A nanobody at this site on ribonuclease H from Pseudomonadota had to cover small hydrophobic side chains set among basic and polar ones, across a surface made of loop, strand and helix. Burying such a patch means displacing water from its polar neighbours, a cost that the binder has to repay. None of the binders here was made or assayed, so every structure and outcome is a prediction.

Target sequence: MQNFLVIYCDGACSGNPGPGGWGAVLIWGDSIKEISGYENTSTNNRMELTAAIEALKQVSRPVKIKIYTDSTYVMRGITDWISTWKRNKWNGGKIKNVDLWQKLDDISQKFIIEWNWVRGHSGDKYNEIADKLARQAIETNYKK

Starting nanobody, numbered sequentially along the chain: EVQLVESGGGLVQAGGSLRLSCVASGIIDSKSARAWYRQPPGNERDWVATIKPDNAYYADSVKGRFTVSRDNAKNTLYLQMNSLEPEDTATYYCWDFYDSIWGQGTLVTVSS

The predicted pose of the binder on its target:
């Protein structure tokens, strides 16, 4: 029996720094939930991290989770950097975006998460929906 | 087919200790992640602890007082609960991530 949640998450930013948006799609069988958000001033990498964090906040049951992101920054952090950061106690807090990395690590502790990279803008249906949600959050909320 | 059976619950005075056991029957992966959850009377199930192949993780409310461990030879997950408080009163459940199953629960009551 398949018993896992699928999450697609994506971040966007108009400038670096600049107006930021994030989007996520949570899929459980035939049920789909879309969430998004906006920040006045952010960066692409911060929005990519925020998308994953906010999606995980939606999860109340201890299911296995498959997360898809097109962010190489997030994937490198999870696969290469985070174990070292935890051992050296986050380098005294001198790591870029340490606030979001700590939040992601904290919320991840209770889950089993499989992280999957997906090529952006390659026709993956749900990655494109997450991207659209992120960009639309900026368009809807940013006043020129 | 895997089944999980919790035991070791009971009535204990505040400040006391209990050790819960969760015995798995059937085929189980020794690398499988497992968790303890608890359901206080009239409330939803709350996360207590997760044991993964690399480490164990705890909810803030139990850090320093509870320790999760396992004995793979006996297919058993343990929860050592020290310095128990009335707020720890709950039915404690074992969860297995691979088979996505719950145990039946064991009741812990902490009296003042």
């Amino acid at each position: 029996m398949q018993n896992f949640l699928v999450i697609y998450c994506d971040g966007a930013c108009s400038g670096n720094p600049g107006p930021g948006g994030w989007g996520a799609v949570l899929i459980w069988g035939d049920s789909i939930k879309e969430i998004s958000g906006y920040e006045n001033t952010s960066t692409n990498n911060r929005m990519e991290l925020t998308a994953a964090i906010e999606a995980l906040k939606q999860v109340s049951r201890p299911v296995k989770i498959k997360i898809y992101t097109d962010s190489t920054y997030v994937m490198r952090g999870i696969t290469d950097w985070i174990s070292t950061w935890k051992r050296n106690k986050w380098n005294g807090g001198k790591i870029k975006n340490v606030d979001l990395w700590q939040k992601l690590d904290d919320i991840s502790q209770k889950f089993i998460i499989e992280w999957n990279w997906v090529r952006g803008h390659s026709g993956d249906k749900y990655n494109e929906i997450a991207d659209k949600l992120a960009r639309q959050a900026i368009e809807t909320n940013y006043k020129k | 087919e895997v089944q999980l059976v919790e035991s070791g619950g009971g009535l204990v005075q505040a400040g006391g200790s209990l050790r819960l056991s969760c015995v798995a029957s059937g085929i189980i992966d020794s690398k499988s992640a497992r968790a303890w959850y608890r359901q206080p009377p009239g409330n939803e199930r709350d996360w207590v602890a997760t044991i993964k192949p690399d480490n164990a993780y705890y909810a803030d409310s139990v850090k320093g007082r509870f320790t999760v461990s396992r004995d793979n030879a006996k297919n058993t997950l343990y929860l050592q609960m020290n310095s128990l408080e009335p707020e720890d009163t709950a039915t404690y459940y074992c969860w297995d991530f691979y088979d996505s199953i719950w145990g039946q629960g064991t009741l812990v009551t902490v009296s003042s």

At the start, the binder's F97, in CDR3, lay against target P62, V63, K64 and I112. Its W95 and framework residues Y37 and W102 gathered around P62, while A33 in CDR1 met I112. From CDR2, K52 hydrogen-bonded to the target backbone and Y57 rested on Q109, with framework W47 against Q109 and K110. Each design was made from the best so far, the parent.

The first design, F97->I, ranked far worse than the start. The phenyl ring had spanned target P62, V63, K64 and I112, and with isoleucine no reliable binding mode emerged. A shorter, branched side chain probably could not cover the same surface.

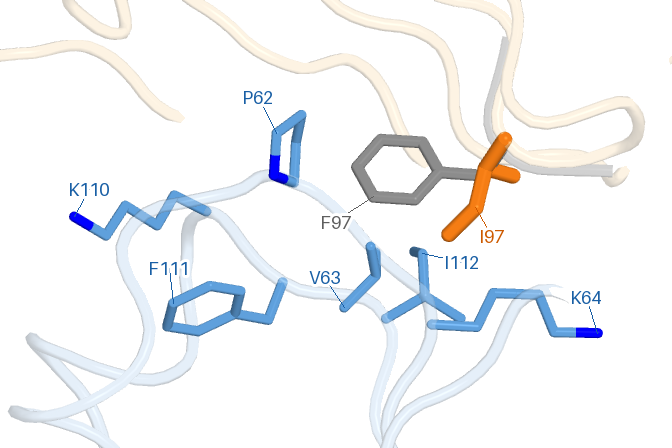
F97->I laid onto the parent's pose near target P62, V63, K64 and I112, with the old side chain gray, the new one orange and target residues blue. The close-ups each come from a single predicted structure, whose polar contacts are dashed; the text goes by what most predictions agree on, which may be fewer bonds.

With P53->S/F97->W, the modelled interface deteriorated sharply. The binder's P53, in CDR2, had made no consistent target contact, though serine might have loosened the loop, and tryptophan might have crowded the space F97 filled. The binder's placement was too uncertain to tell.

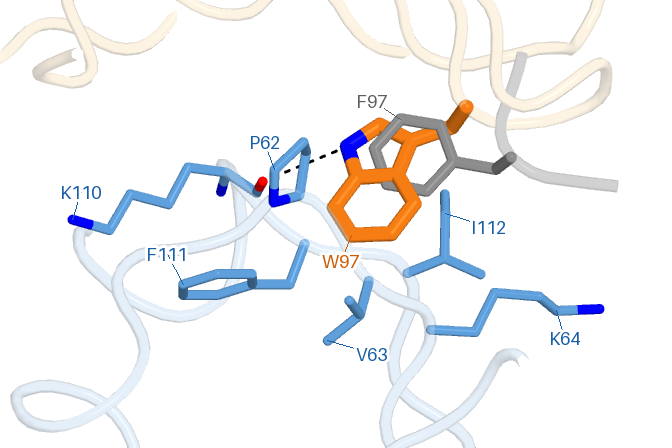
F97->W beside target P62, V63, K64 and I112.

Y57->E made the modelled interaction much weaker. Tyrosine had offered target Q109 a flat face to lie against, whereas the glutamate design found no convincing pose. A carboxylate, costly to strip of water, was presumably a poor substitute for that ring, even with lysines nearby.

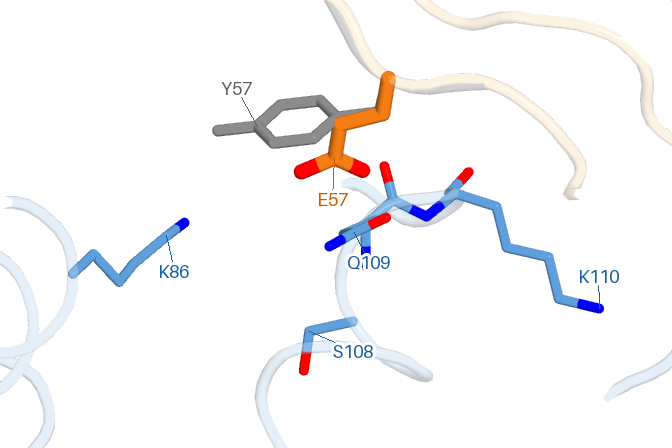
Y57->E laid onto the parent's pose, with target K86, Q109 and K110.

F97->W on its own ranked far worse. No dependable arrangement replaced the phenylalanine's contacts, so this change was damaging even without P53->S. Aromatic character was evidently insufficient, and the indole may have been too bulky to sit between target P62 and I112.

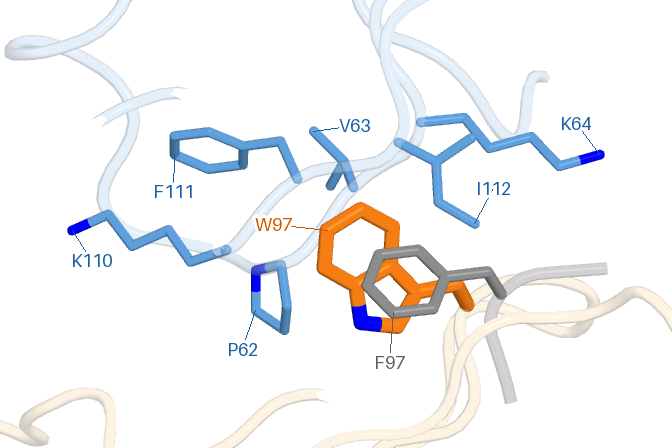
F97->W with target P62 to K64 and K110 to I112.

After F97->M, the modelled interface deteriorated badly, and the complex was again poorly defined. Methionine is hydrophobic and adaptable, which suggested that the target surface around P62 and I112 also called for the flatness and rigidity of a phenyl ring.

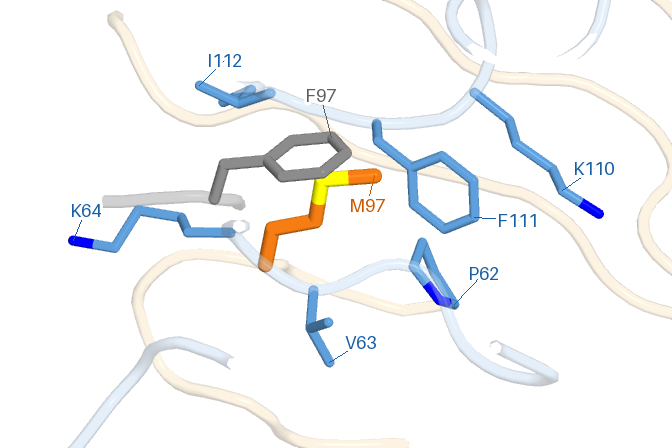
F97->M near target P62, V63, K64 and I112.

K52->S/W95->R gave a far weaker modelled interaction. The binder's K52 had hydrogen-bonded to the backbone of target Q109 and F111 and leaned on I112, while W95 had covered P62 and bonded to its backbone. Serine probably lacked the reach, and arginine brought positive charge toward a basic stretch. Either could explain the absence of a settled pose.

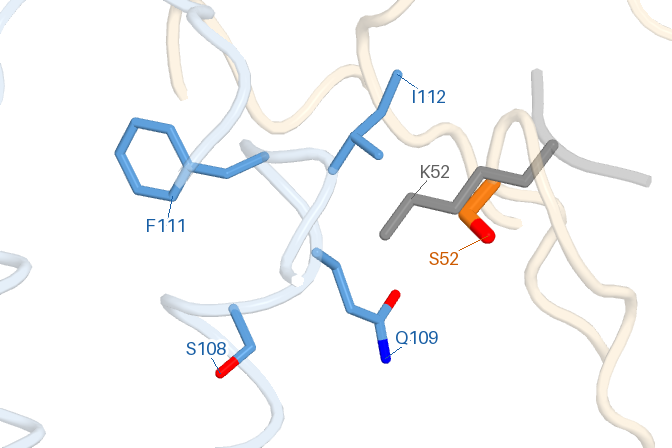
K52->S with target S108, Q109, F111 and I112.

With Y98->D, the modelled interface improved, and this design became the parent. The CDR3 tyrosine had no lasting contact with the target, but aspartate formed a salt bridge with K64. The gain likely came from pairing the charge of a lysine that the binder's F97 already lay against.

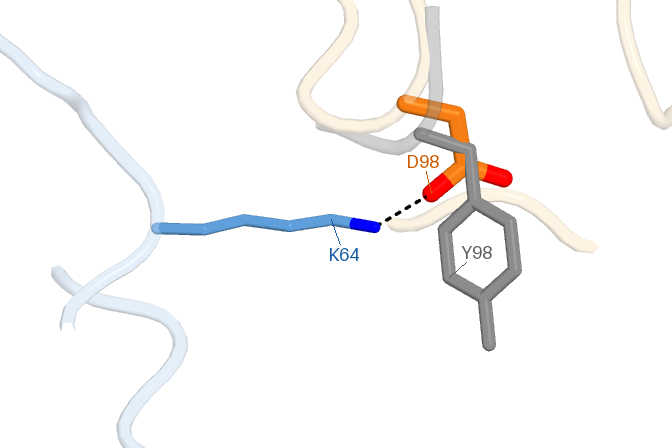
Y98->D beside target K64.

Y57->F/D98->S ranked far worse than this new parent. The binder's F57 still rested on target Q109, whereas S98 gave up the K64 salt bridge and only grazed target N3. The lost charge pair seemed the likelier cause, although removal of the tyrosine hydroxyl could have contributed.

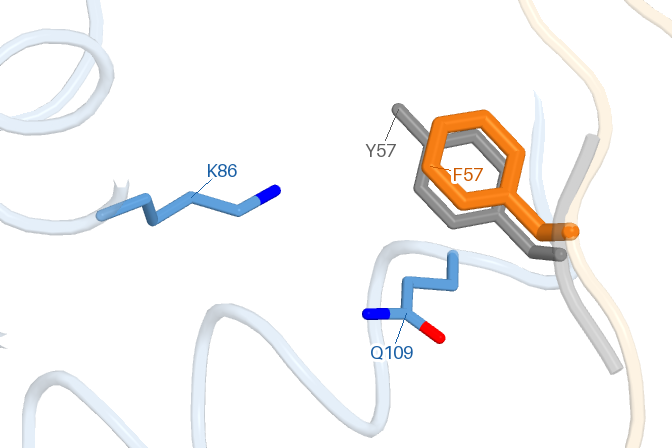
Y57->F with target K86 and Q109.

K52->T/S100->H left the modelled interaction much weaker. In the parent, K52 bonded to the backbone of target S108 as well as Q109 and F111, while S100 in CDR3 merely brushed N3. The new design could not be placed with confidence. Shortening the lysine looked the more costly change, but the histidine's effect was not separated from it.

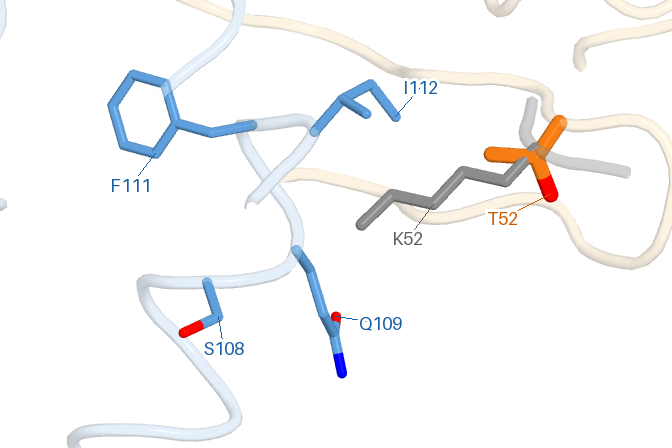
K52->T near target S108, Q109, F111 and I112.

The single change D29->I ranked worse. Neither residue at this CDR1 position kept in contact with the target, so the contacts did not explain the result.

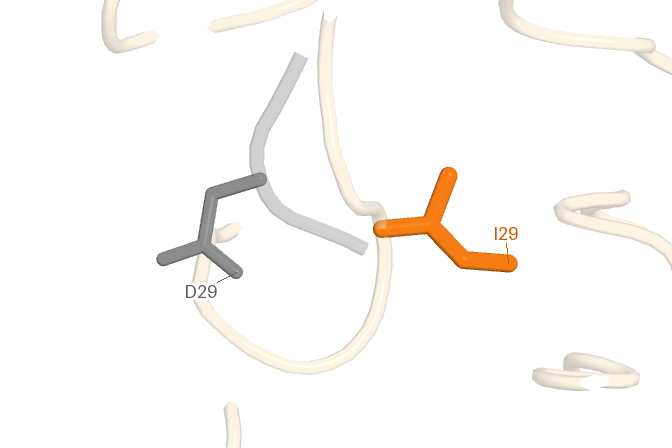
D29->I, with the parent laid onto the new pose and no target residue close enough to draw.

F97->K ranked far worse than the parent. The ring's contacts with target P62, V63, K64 and I112 gave way to an unresolved pose, plausibly because lysine lacked the flat phenyl face and put a positive charge on a hydrophobic surface beside K64.

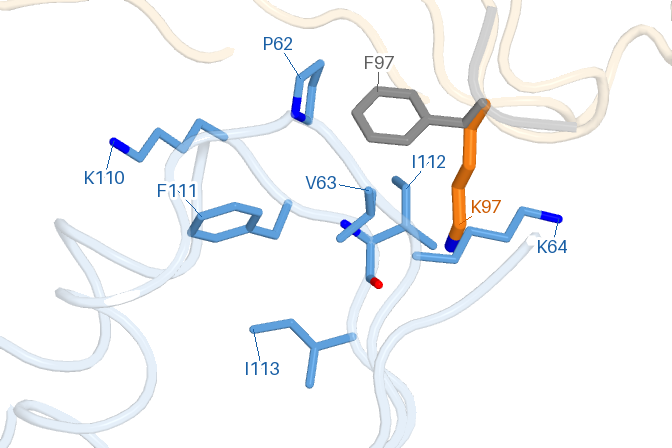
F97->K laid onto the parent's pose, with target P62, V63, K64 and I112.

With D29->I/W95->F, the modelled interaction got stronger, and both changes were carried forward. The binder's I29 still had no steady partner. F95 stayed against target P62 but lacked the tryptophan's hydrogen bond to that residue's backbone, and the binder's S100 gained a hydrogen bond to target R61. Since D29->I alone had hurt the same parent, the benefit pointed to W95->F, at least alongside I29. The smaller ring may have let CDR3 settle closer to R61.

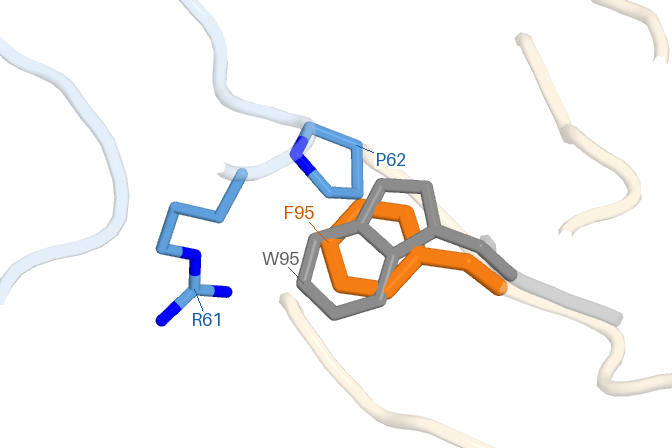
W95->F beside target R61 and P62.

A33->P/S100->N improved the modelled interface and became the parent in turn. The binder's P33 met target I112 as alanine had, and N100 kept the hydrogen bond to R61. Proline might have stiffened CDR1, or asparagine might have offered better geometry, but the unchanged partners left the credit unassigned.

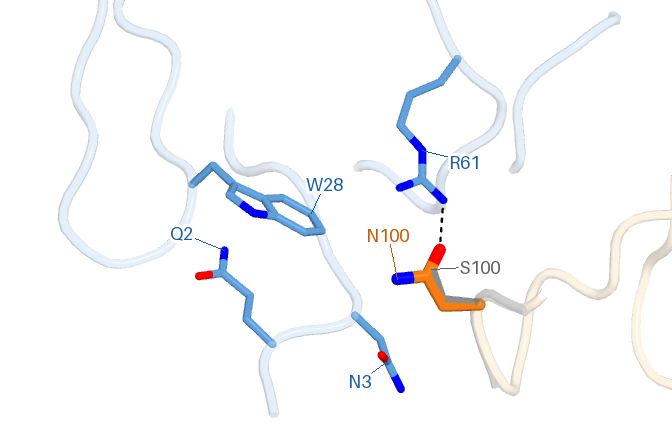
S100->N with target Q2, N3, W28 and R61.

P33->V/Y58->Q ranked worse. Valine still contacted target I112, and position 58 in CDR2 remained at the fringe of Q109. However, the binder's K52 lost its bond to the S108 backbone and its contact with I112, suggesting that one or both changes had nudged the lysine aside.

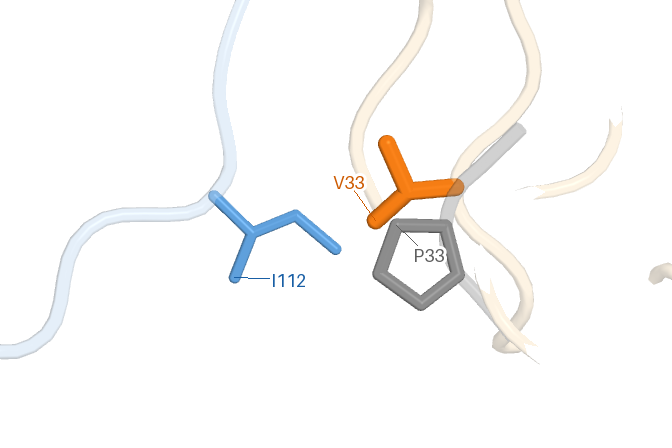
P33->V beside target I112.

With Y58->W/F97->H, the modelled interface deteriorated severely. W58 lost the tyrosine's glancing contact with target Q109. H97 hydrogen-bonded to the P62 backbone and still met K64 and I112, but no longer packed against P62 or V63, and the binder's N100 lost its bond to R61. The polar ring probably covered the patch less well, though W58 could share the blame.

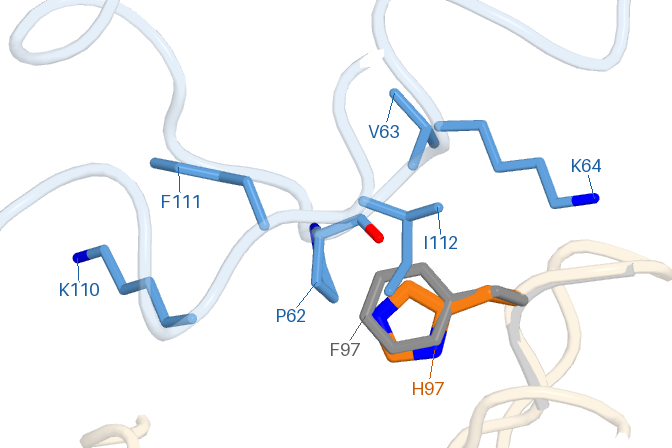
F97->H with target P62, V63, K64 and I112.

K52->R/F95->L made the modelled interaction far weaker, leaving no trustworthy pose. Arginine kept the charge, but its broad guanidinium may not have fitted the target backbone as lysine had, and leucine took away an aromatic face that had lain against target P62. The two effects could not be disentangled.

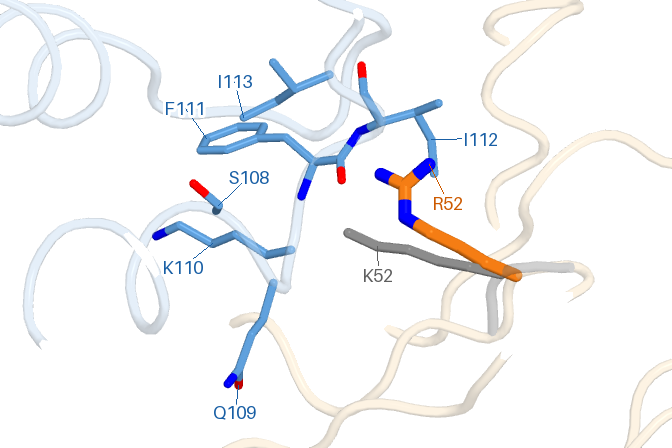
K52->R laid onto the parent's pose, with target S108, Q109, F111 and I112.

The best design therefore carried D29->I/A33->P/W95->F/Y98->D/S100->N. It ranked far better than the start, and its interface was predicted with confidence.

Final sequence: EVQLVESGGGLVQAGGSLRLSCVASGIIISKSPRAWYRQPPGNERDWVATIKPDNAYYADSVKGRFTVSRDNAKNTLYLQMNSLEPEDTATYYCFDFDDNIWGQGTLVTVSS

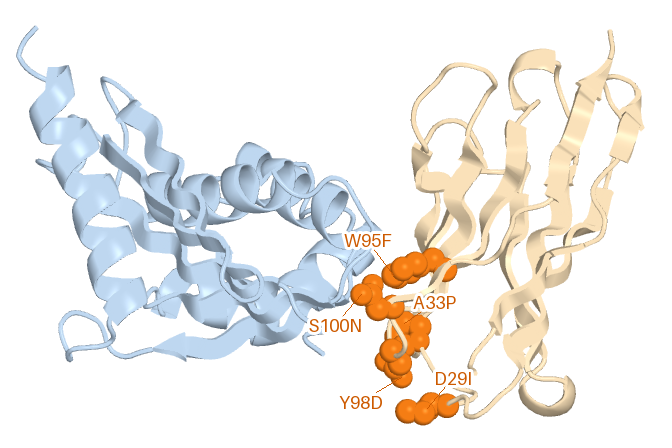
The whole final complex, with the target pale blue, the binder pale orange and side chains that differ from the start as orange spheres.

The predictions favored an aromatic centre with polar partners at its edge. Binder position 97 wanted phenylalanine across target P62, V63, K64 and I112, while the binder's F95, Y37 and W102 surrounded P62 and its compact P33 met I112. W47 and Y57 supplied rings against the target helix at Q109, and K52 offered a long, slender donor to the backbone of target S108, Q109 and F111. At the basic rim, the favored partners were an acid at 98 for target K64 and a small hydrogen-bond acceptor, such as asparagine, at 100 for R61.

The predictions argued against aliphatic, larger or charged residues at 97 and glutamate at 57. They also cautioned against histidine at 97, replacing K52 or trading D98 for serine, although those changes were seen only in pairs.